The target is an activator of Hsp90 ATPase homolog 1-like protein from Bacillales: MHNNSEMKPIEKVVTLHVNKDKVWDAVATSEGIASWWMPNDFEAIPDKSFTLHAGEFGDSPCKVKEVAPKKHLSFDWGKDWEIMFKLEEIDSNTTEFTLIHSGWDDAKQTEFGQPHPVVQPFMNDGWDEIVKVSLPKYLEQL

The starting design is a 69-residue minibinder: SVKNLSKEEAELLLNFFRNGQIASKFKRMRKSPKARNIIESVVKGIEDHDLAEDDPDAKRIYNGLKKLL

The predicted pose of the binder on its target:
């Protein structure tokens, strides 16, 4: 294996007391993603480019990779990162949601020169808030 | 608590917020006391050291950070 500097992905798992179809609508639509995460022009179409908008903090380019309706989707985020959303039905009104953020490497830097090891703890903590607080809260309001 | 940042510390953290991938996390965490303290410290550091005076990108970031408070 060439890449001894590869870092482990961030993985967040949450149990949502909502049926799988509602979870899919929340995580695979522009309106849903904007509500619990970030403004965007996402469309669930393989190979389609889209943008995540951080407002005054700028935009980041994305490209949809895989779309398996009500099961999973993934997209590239910036130059190195990939995000995957996975749904597993536990029962008719309970869904397990998994977020995986991969592409971390000890030898790489962000587009702005921040080393991945410096950034990953920040992203890890942020994903805890987004996946375990913001997403469930949004779904509870539906 | 709000920190008094040196110019170098304020510049470093300002650069951190130029990255929207990172900054987006603070937008979602802005109600966290820890995240608010970081944002307040950076805003104060930008003000104390005039980092936004002749830098349009820094001014945009500064304004964005103030909106989170």
């Amino acid at each position: 294996m060439h890449n001894n500097s590869e870092m482990k992905p961030i993985e967040k798992v949450v149990t949502l007391h909502v049926n799988k179809d509602k979870v899919w609508d929340a995580v695979a639509t522009s309106e849903g993603i904007a509500s619990w995460w970030m403004p965007n022009d996402f469309e669930a179409i393989p190979d389609k480019s889209f943008t995540l908008h951080a407002g005054e903090f700028g935009d980041s380019p994305c490209k949809v990779k895989e779309v398996a309706p009500k099961k999973h989707l993934s997209f590239d985020w910036g130059k190195d990162w990939e995000i995957m959303f996975k749904l597993e039905e536990i029962d008719s009104n309970t869904t397990e949601f998994t977020l995986i953020h991969s592409g971390w490497d000890d030898a790489k830097q962000t587009e702005f020169g921040q080393p991945h090891p410096v950034v990953q703890p920040f992203m890890n903590d942020g994903w805890d808030e987004i996946v375990k607080v913001s997403l469930p809260k949004y779904l509870e309001q539906l | 608590s709000v920190k008094n940042l040196s110019k170098e510390e304020a510049e470093l953290l300002l650069n951190f917020f130029r990255n929207g991938q990172i900054a987006s996390k603070f937008k979602r965490m802005r109600k966290s006391p820890k995240a608010r303290n970081i944002i307040e410290s950076v805003v104060k550091g930008i003000e104390d050291h005039d980092l936004a005076e002749d830098d349009p990108d820094a001014k945009r970031i500064y304004n964005g950070l103030k909106k989170l408070l």

The binder's second helix lies along a largely hydrophobic site lined by the target's W77, W81, F122, M123, W127 and I130. Its first helix reaches the target loop bearing F112 and Q114, and its fourth meets E56 and F57. Names like F57 always mean target residues; binder residues go by position.

All structures and binding changes here are computational predictions rather than observations. Each step starts from the best design so far, the template.

## Step 1: positions 15 and 17

The first helix takes two swaps, N to L at position 15 and F to I at position 17. The asparagine's backbone hydrogen-bonds to Q114, and the phenylalanine rests against F57. The variant ranks far lower and is dropped. It cannot be placed reliably on the target, so contacts offer no explanation.

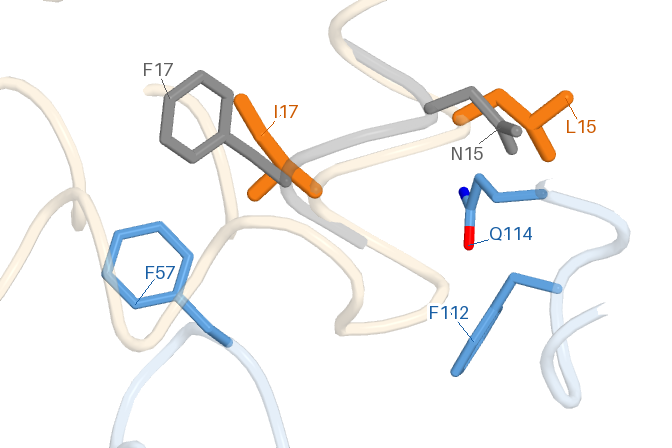
N to L at 15 and F to I at 17, overlaid on the earlier pose near F57, F112 and Q114, with old side chains gray, new ones orange and target residues blue. Here and below, any dashes link polar atoms that lie close in one sampled model; some don't hold up in repeat predictions, and the text doesn't count them.

## Step 2: position 28

R to A at position 28 removes an arginine that hydrogen-bonds to the backbone of A34, S35 and W37 and touches W36, W37 and I130. Predicted affinity rises sharply, and this becomes the template. Alanine keeps only the I130 contact. Accommodating the bulky, strongly hydrated guanidinium group probably costs more than its hydrogen bonds repay.

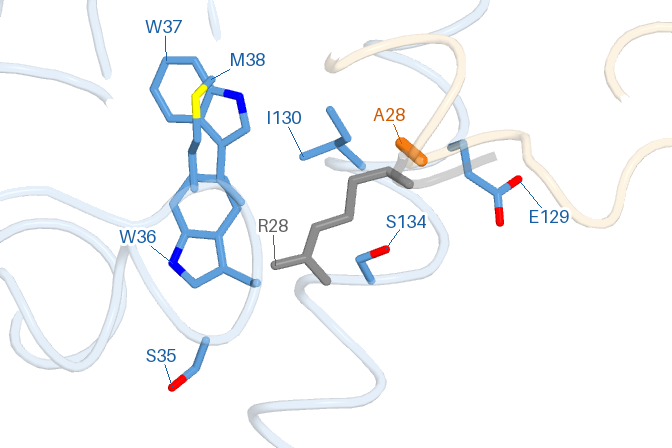
R to A at 28, beside S35, W36, W37 and I130.

## Step 3: positions 20 and 32

G to P at position 20 comes with S to K at position 32. The glycine shares a backbone hydrogen bond with F57, while the loop serine has no lasting partner. The pair outperforms the template in silico and is kept. Proline trades that bond for packing against G58, D59 and F112, and lysine forms a salt bridge with E129. A stiffer start to the second helix, the charge pairing, or both could be responsible.

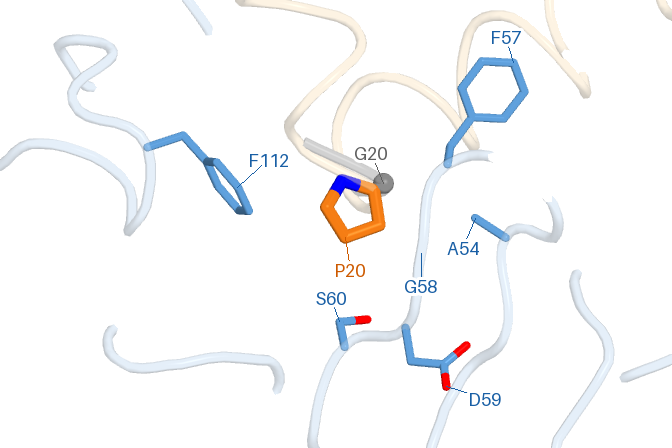
G to P at 20, near F57, G58, D59 and F112.

## Step 4: position 42

V to T at position 42 alters a third-helix residue with no persistent target contact. The ranking hardly moves, and the template stands. The similarly shaped threonine also stays clear of the target, which likely explains the indifference.

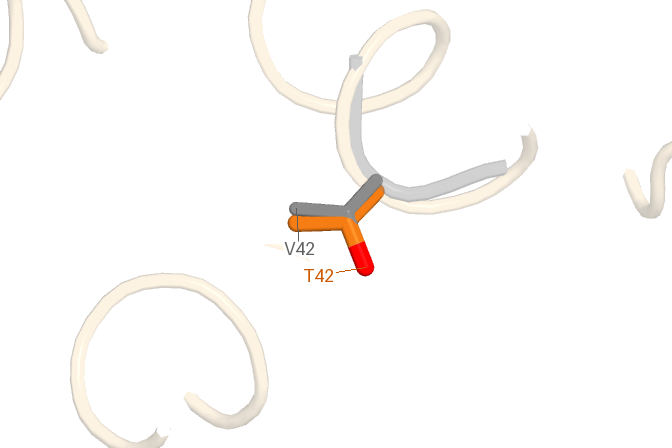
V to T at 42, with no target residue close enough to draw.

## Step 5: positions 19 and 27

N to Q at position 19 lengthens a loop residue that hydrogen-bonds to T110 and Q114 and touches F112. K to D at position 27 replaces a lysine lying against F57. Together they are computed to be unfavorable and are set aside. Glutamine still touches T110 and F112 but bonds to E111 instead, and aspartate loses hold of the target. Either the rearranged bonds or the lost packing may matter.

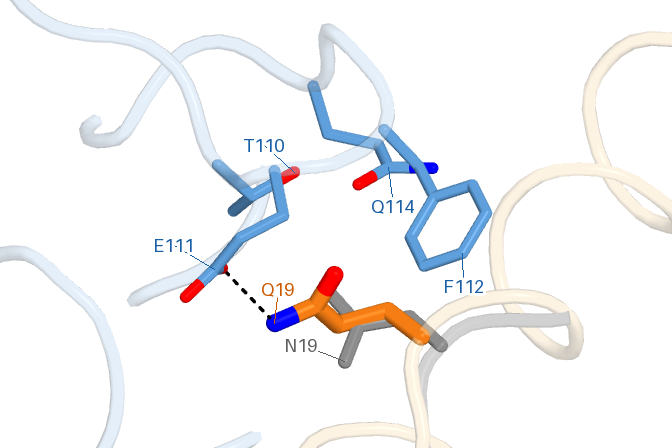
N to Q at 19, among T110, E111, F112 and Q114.

## Step 6: position 27

The same lysine on F57 now changes alone, K to M at position 27. Predicted affinity holds level, so lysine stays. Methionine touches A54 and F57, suggesting that a long aliphatic chain serves here with or without a charge.

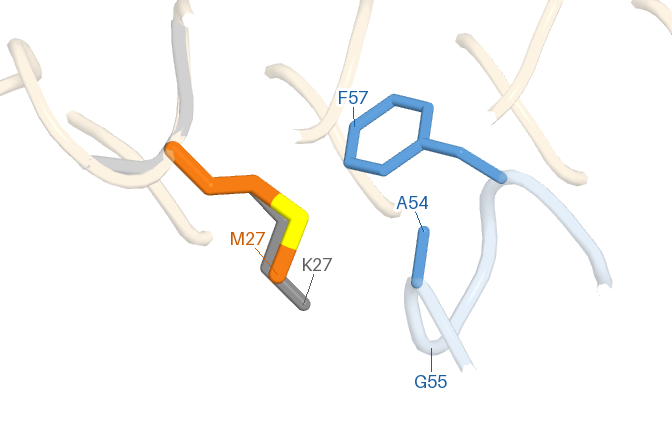
K to M at 27, beside A54, G55 and F57.

## Step 7: positions 15 and 25

N to S at position 15 shortens a residue hydrogen-bonded to the F112 backbone and, through its own backbone, to Q114. K to M at position 25 replaces a lysine among M123, G126, W127 and I130. This variant ranks higher and becomes the template. Serine retains the Q114 bond, while methionine keeps the lysine's neighbors and adds W77. Taking a charge out of a hydrophobic patch is a plausible reason, though the serine may contribute.

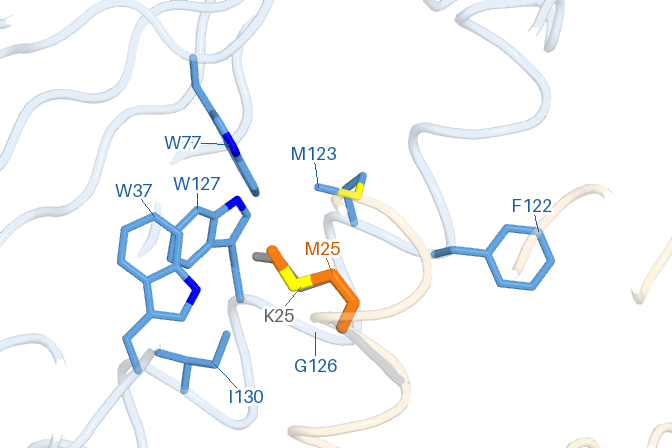
K to M at 25, among W77, M123, W127 and I130.

## Step 8: positions 21 and 60

Q to T at position 21 is paired with R to H at position 60. The glutamine lies against W77 and W81 and bonds to the W77 backbone; the arginine touches E56 and bonds to its backbone. Predicted affinity falls, and neither swap is kept. Threonine still meets both tryptophans, but histidine only grazes E56. Both hydrogen bonds are gone, and either loss could contribute.

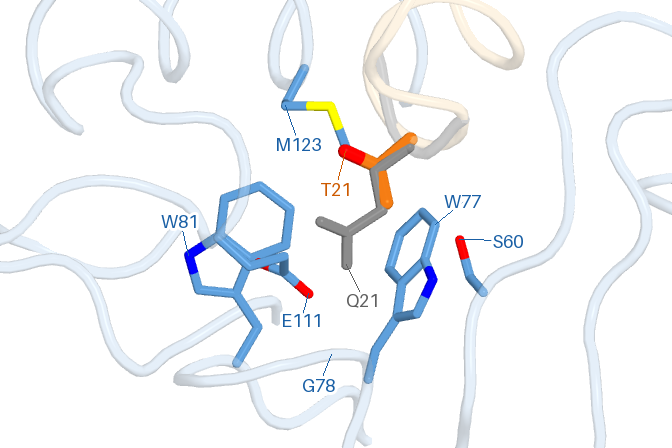
Q to T at 21, near W77 and W81.

## Step 9: positions 16 and 30

F to L at position 16 removes a ring touching Q114, V118 and F122, while R to K at position 30 changes a loop residue without a steady partner. The result is computed to be neutral, leaving the template unchanged. Leucine still reaches Q114 and F122, which apparently suffices, and lysine stays unengaged.

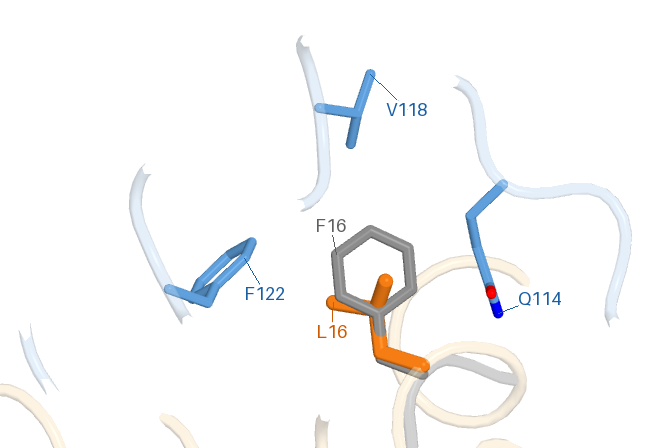
F to L at 16, beside Q114, V118 and F122.

## Step 10: position 28

A to K at position 28 puts a long cation where alanine touches only I130. The two rank about equally, and alanine remains. Lysine bonds to the backbone of W36 and W37 and lies against W37 and I130. The earlier arginine penalty therefore seems to involve more than positive charge, although the binder has since changed elsewhere.

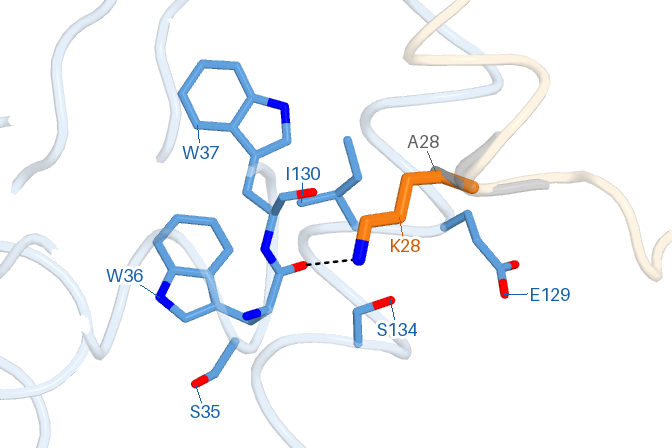
A to K at 28, near W36, W37 and I130.

## Step 11: positions 21 and 25

Q to G at position 21 and M to G at position 25 strip away side chains that together contact W77, W81, M123, G126, W127 and I130. Predicted affinity is essentially unchanged, and the template stays. The glycines scarcely reach the target, but position 22 gains M123, position 24 bonds to W37 and position 28 meets E129, perhaps compensating. This hints that shedding lysine matters more at 25 than gaining methionine.

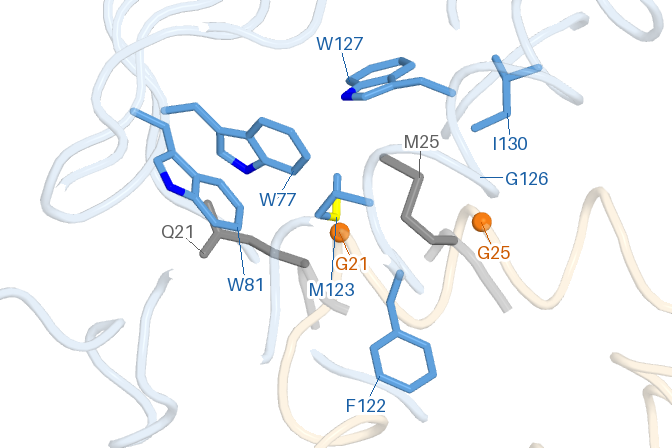
Q to G at 21 and M to G at 25, facing W77, W81, M123 and W127.

## Step 12: positions 19 and 20

N to V at position 19 replaces the asparagine that touches F112 and bonds to Q114. P to Y at position 20 replaces the proline against G58, D59 and F112. The variant underperforms badly in silico and is discarded. Valine touches T110 and F112, but its side chain cannot hydrogen-bond, and tyrosine extends to S60. Positions 17, 21 and 22 all lose contacts, as though the large ring displaces the binder.

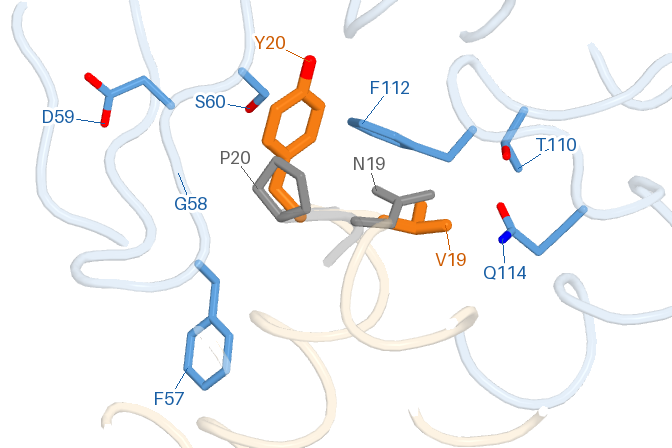
N to V at 19 and P to Y at 20, near D59, S60, F112 and Q114.

## Step 13: position 22

I to V at position 22 trims a side chain touching Q114 and V119. It makes little difference in silico, so isoleucine is retained. Valine holds on to V119 alone, implying that this Q114 contact is dispensable.

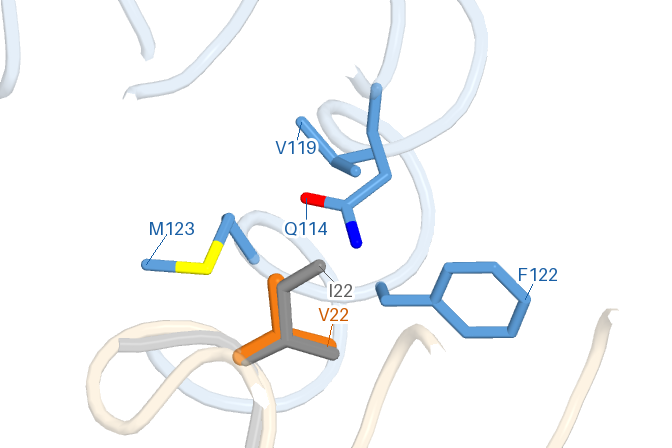
I to V at 22, beside Q114 and V119.

## Step 14: positions 17 and 32

F to K at position 17 changes the ring against F57, and K to G at position 32 changes the partner of E129. The pair is predicted to destabilize the complex strongly and is rejected. The new lysine still reaches F57, but glycine cannot form the salt bridge. That loss, a charge replacing an aromatic contact, or both could explain the drop.

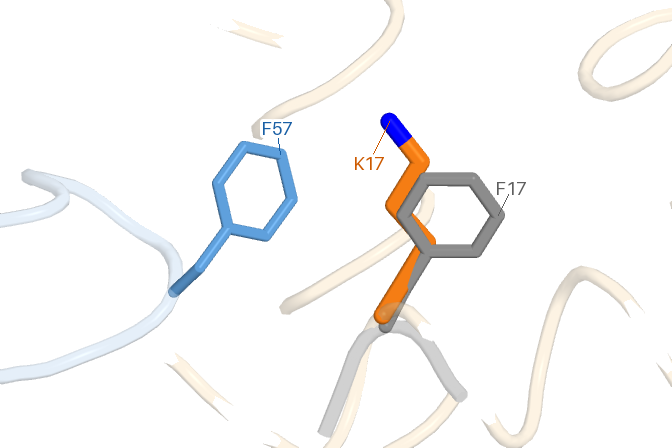
F to K at 17, next to F57.

## Step 15: positions 19 and 23

N to L at position 19 again replaces the asparagine at F112 and Q114, and A to E at position 23 enlarges a residue facing F57. Predicted affinity falls steeply, so the template stands. Leucine touches T110 and F112 without the Q114 bond, and glutamate sits against A54 and F57. A carboxylate in those nonpolar surroundings is probably costly, but its effect cannot be separated from the leucine's.

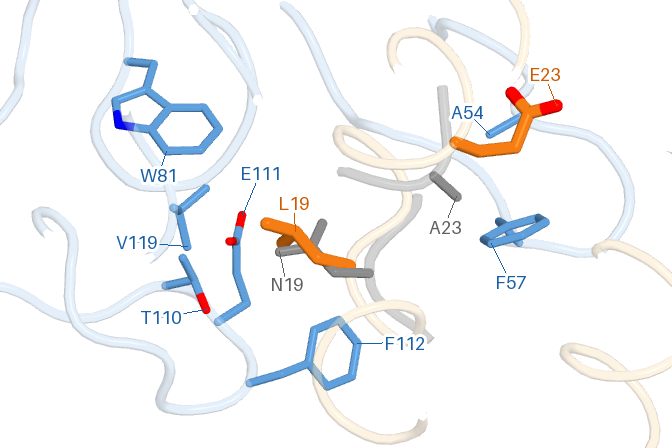
N to L at 19 and A to E at 23, near A54, F57, T110 and F112.

## Step 16: position 22

I to L at position 22 moves the branch point of the side chain on Q114 and V119. The variant ranks alongside the template and is not adopted. Leucine touches V119 and F122. All three aliphatic residues tried here reach V119, so exact shape seems unimportant.

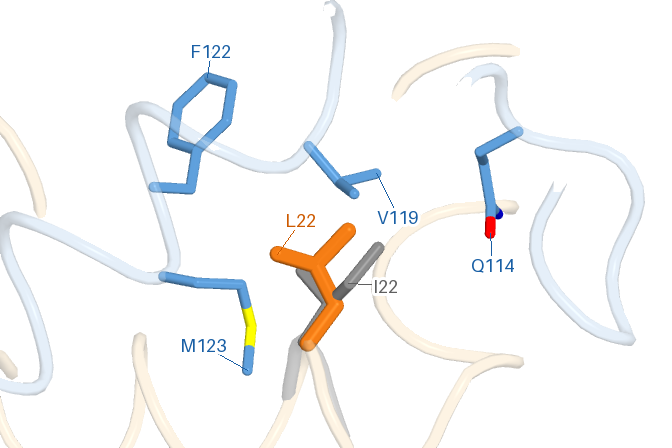
I to L at 22, among Q114, V119 and F122.

## Step 17: positions 20 and 64

P to Y at position 20 now accompanies G to W at position 64. The proline rests on G58, D59 and F112, while the fourth-helix glycine just brushes E56 and F57. The combination is computed to be highly unfavorable and is dropped. Tyrosine meets A54, F57, S60 and F112, and tryptophan also presses on F57. Positions 17, 21 and 22 lose the same contacts as in step 12, suggesting crowding by the shared tyrosine.

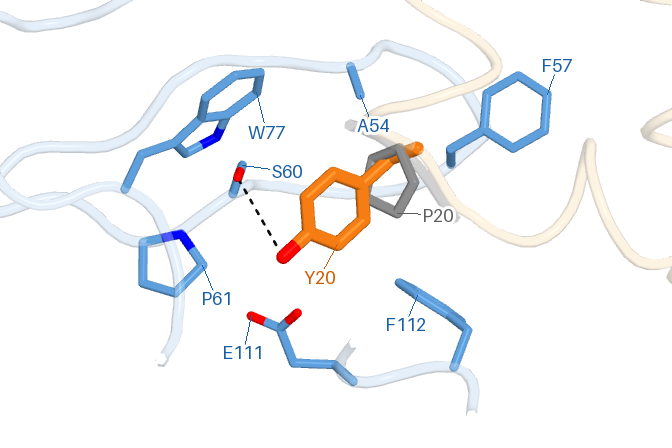
P to Y at 20, near A54, F57, S60 and F112.

## Step 18: positions 20 and 21

P to W at position 20 replaces that same proline, and Q to M at position 21 replaces the glutamine against W77 and W81. The variant ranks far below the template and is not kept. Tryptophan spreads from F57 to P61, reaches E111 and F112, and bonds to the D59 backbone. Methionine adds M123 but forfeits the W77 hydrogen bond. Positions 17 and 22 again lose contacts, so the ring may gain its packing at its neighbors' expense.

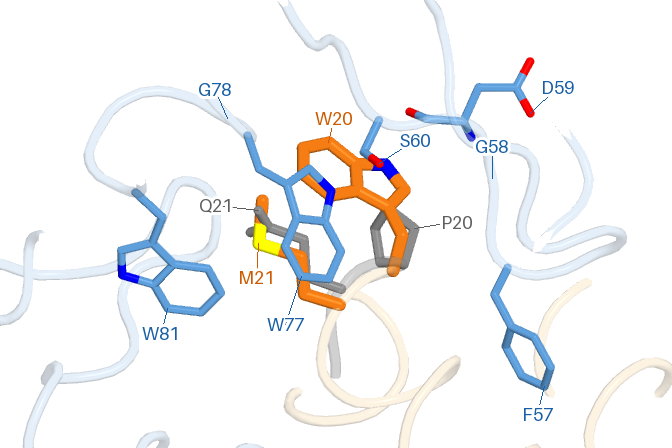
P to W at 20 and Q to M at 21, near F57, D59, W77 and W81.

## Step 19: positions 16 and 27

F to M at position 16 replaces the ring on Q114, V118 and F122. K to M at position 27 replaces a lysine that touches F57 and, in this template, bonds to the A54 backbone. Predicted affinity barely shifts, and the template is retained. The first methionine touches F122 and the second A54 and F57, so modest nonpolar contact appears adequate at both.

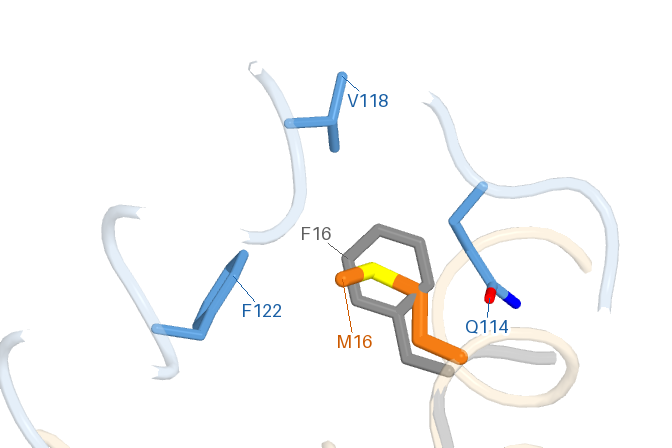
F to M at 16, beside Q114, V118 and F122.

## What this target wants

The best design is the template from step 7, which ranks far above the start: SVKNLSKEEAELLLSFFRNPQIASMFKAMRKKPKARNIIESVVKGIEDHDLAEDDPDAKRIYNGLKKLL

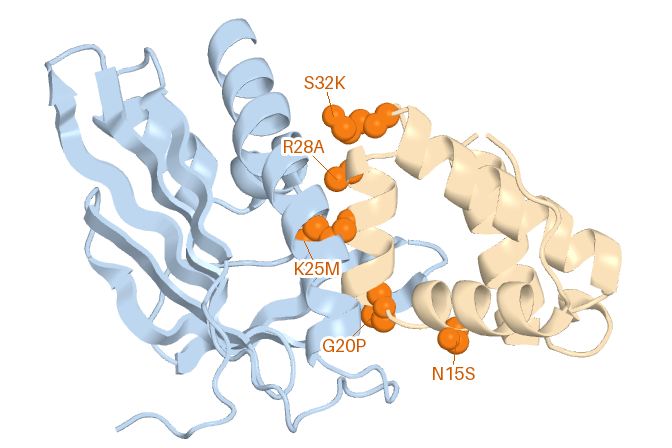
The final complex, with the target pale blue, the binder pale orange and side chains that differ from the start as orange spheres.

The predictions favor nonpolar packing around the target's F57, supplied by phenylalanine at 17, alanine at 23, a long chain at 27 and aliphatic residues at 61, 65 and 68. Against the target's helical surface, positions 16 and 22 accept several hydrophobic shapes. Position 25 appears to prefer an uncharged residue, although methionine arrives together with serine at 15. The clearest single preference is for alanine over arginine at 28, where lysine is also tolerated.

Around this core, the favored design has a compact proline at 20, an asparagine at 19 bonded to Q114, and basic residues facing the target's acids: lysine at 32 for E129, and arginine at 60 and lysine at 67 for E56.

The predictions argue against large aromatics at 20, aliphatic residues at 19, acids at 23 or 27, and giving up the ring at 17 or the salt bridge at 32, though each of these warnings rests on paired swaps. Overall, they favor side chains that fit without disturbing their neighbors over those that simply add contacts.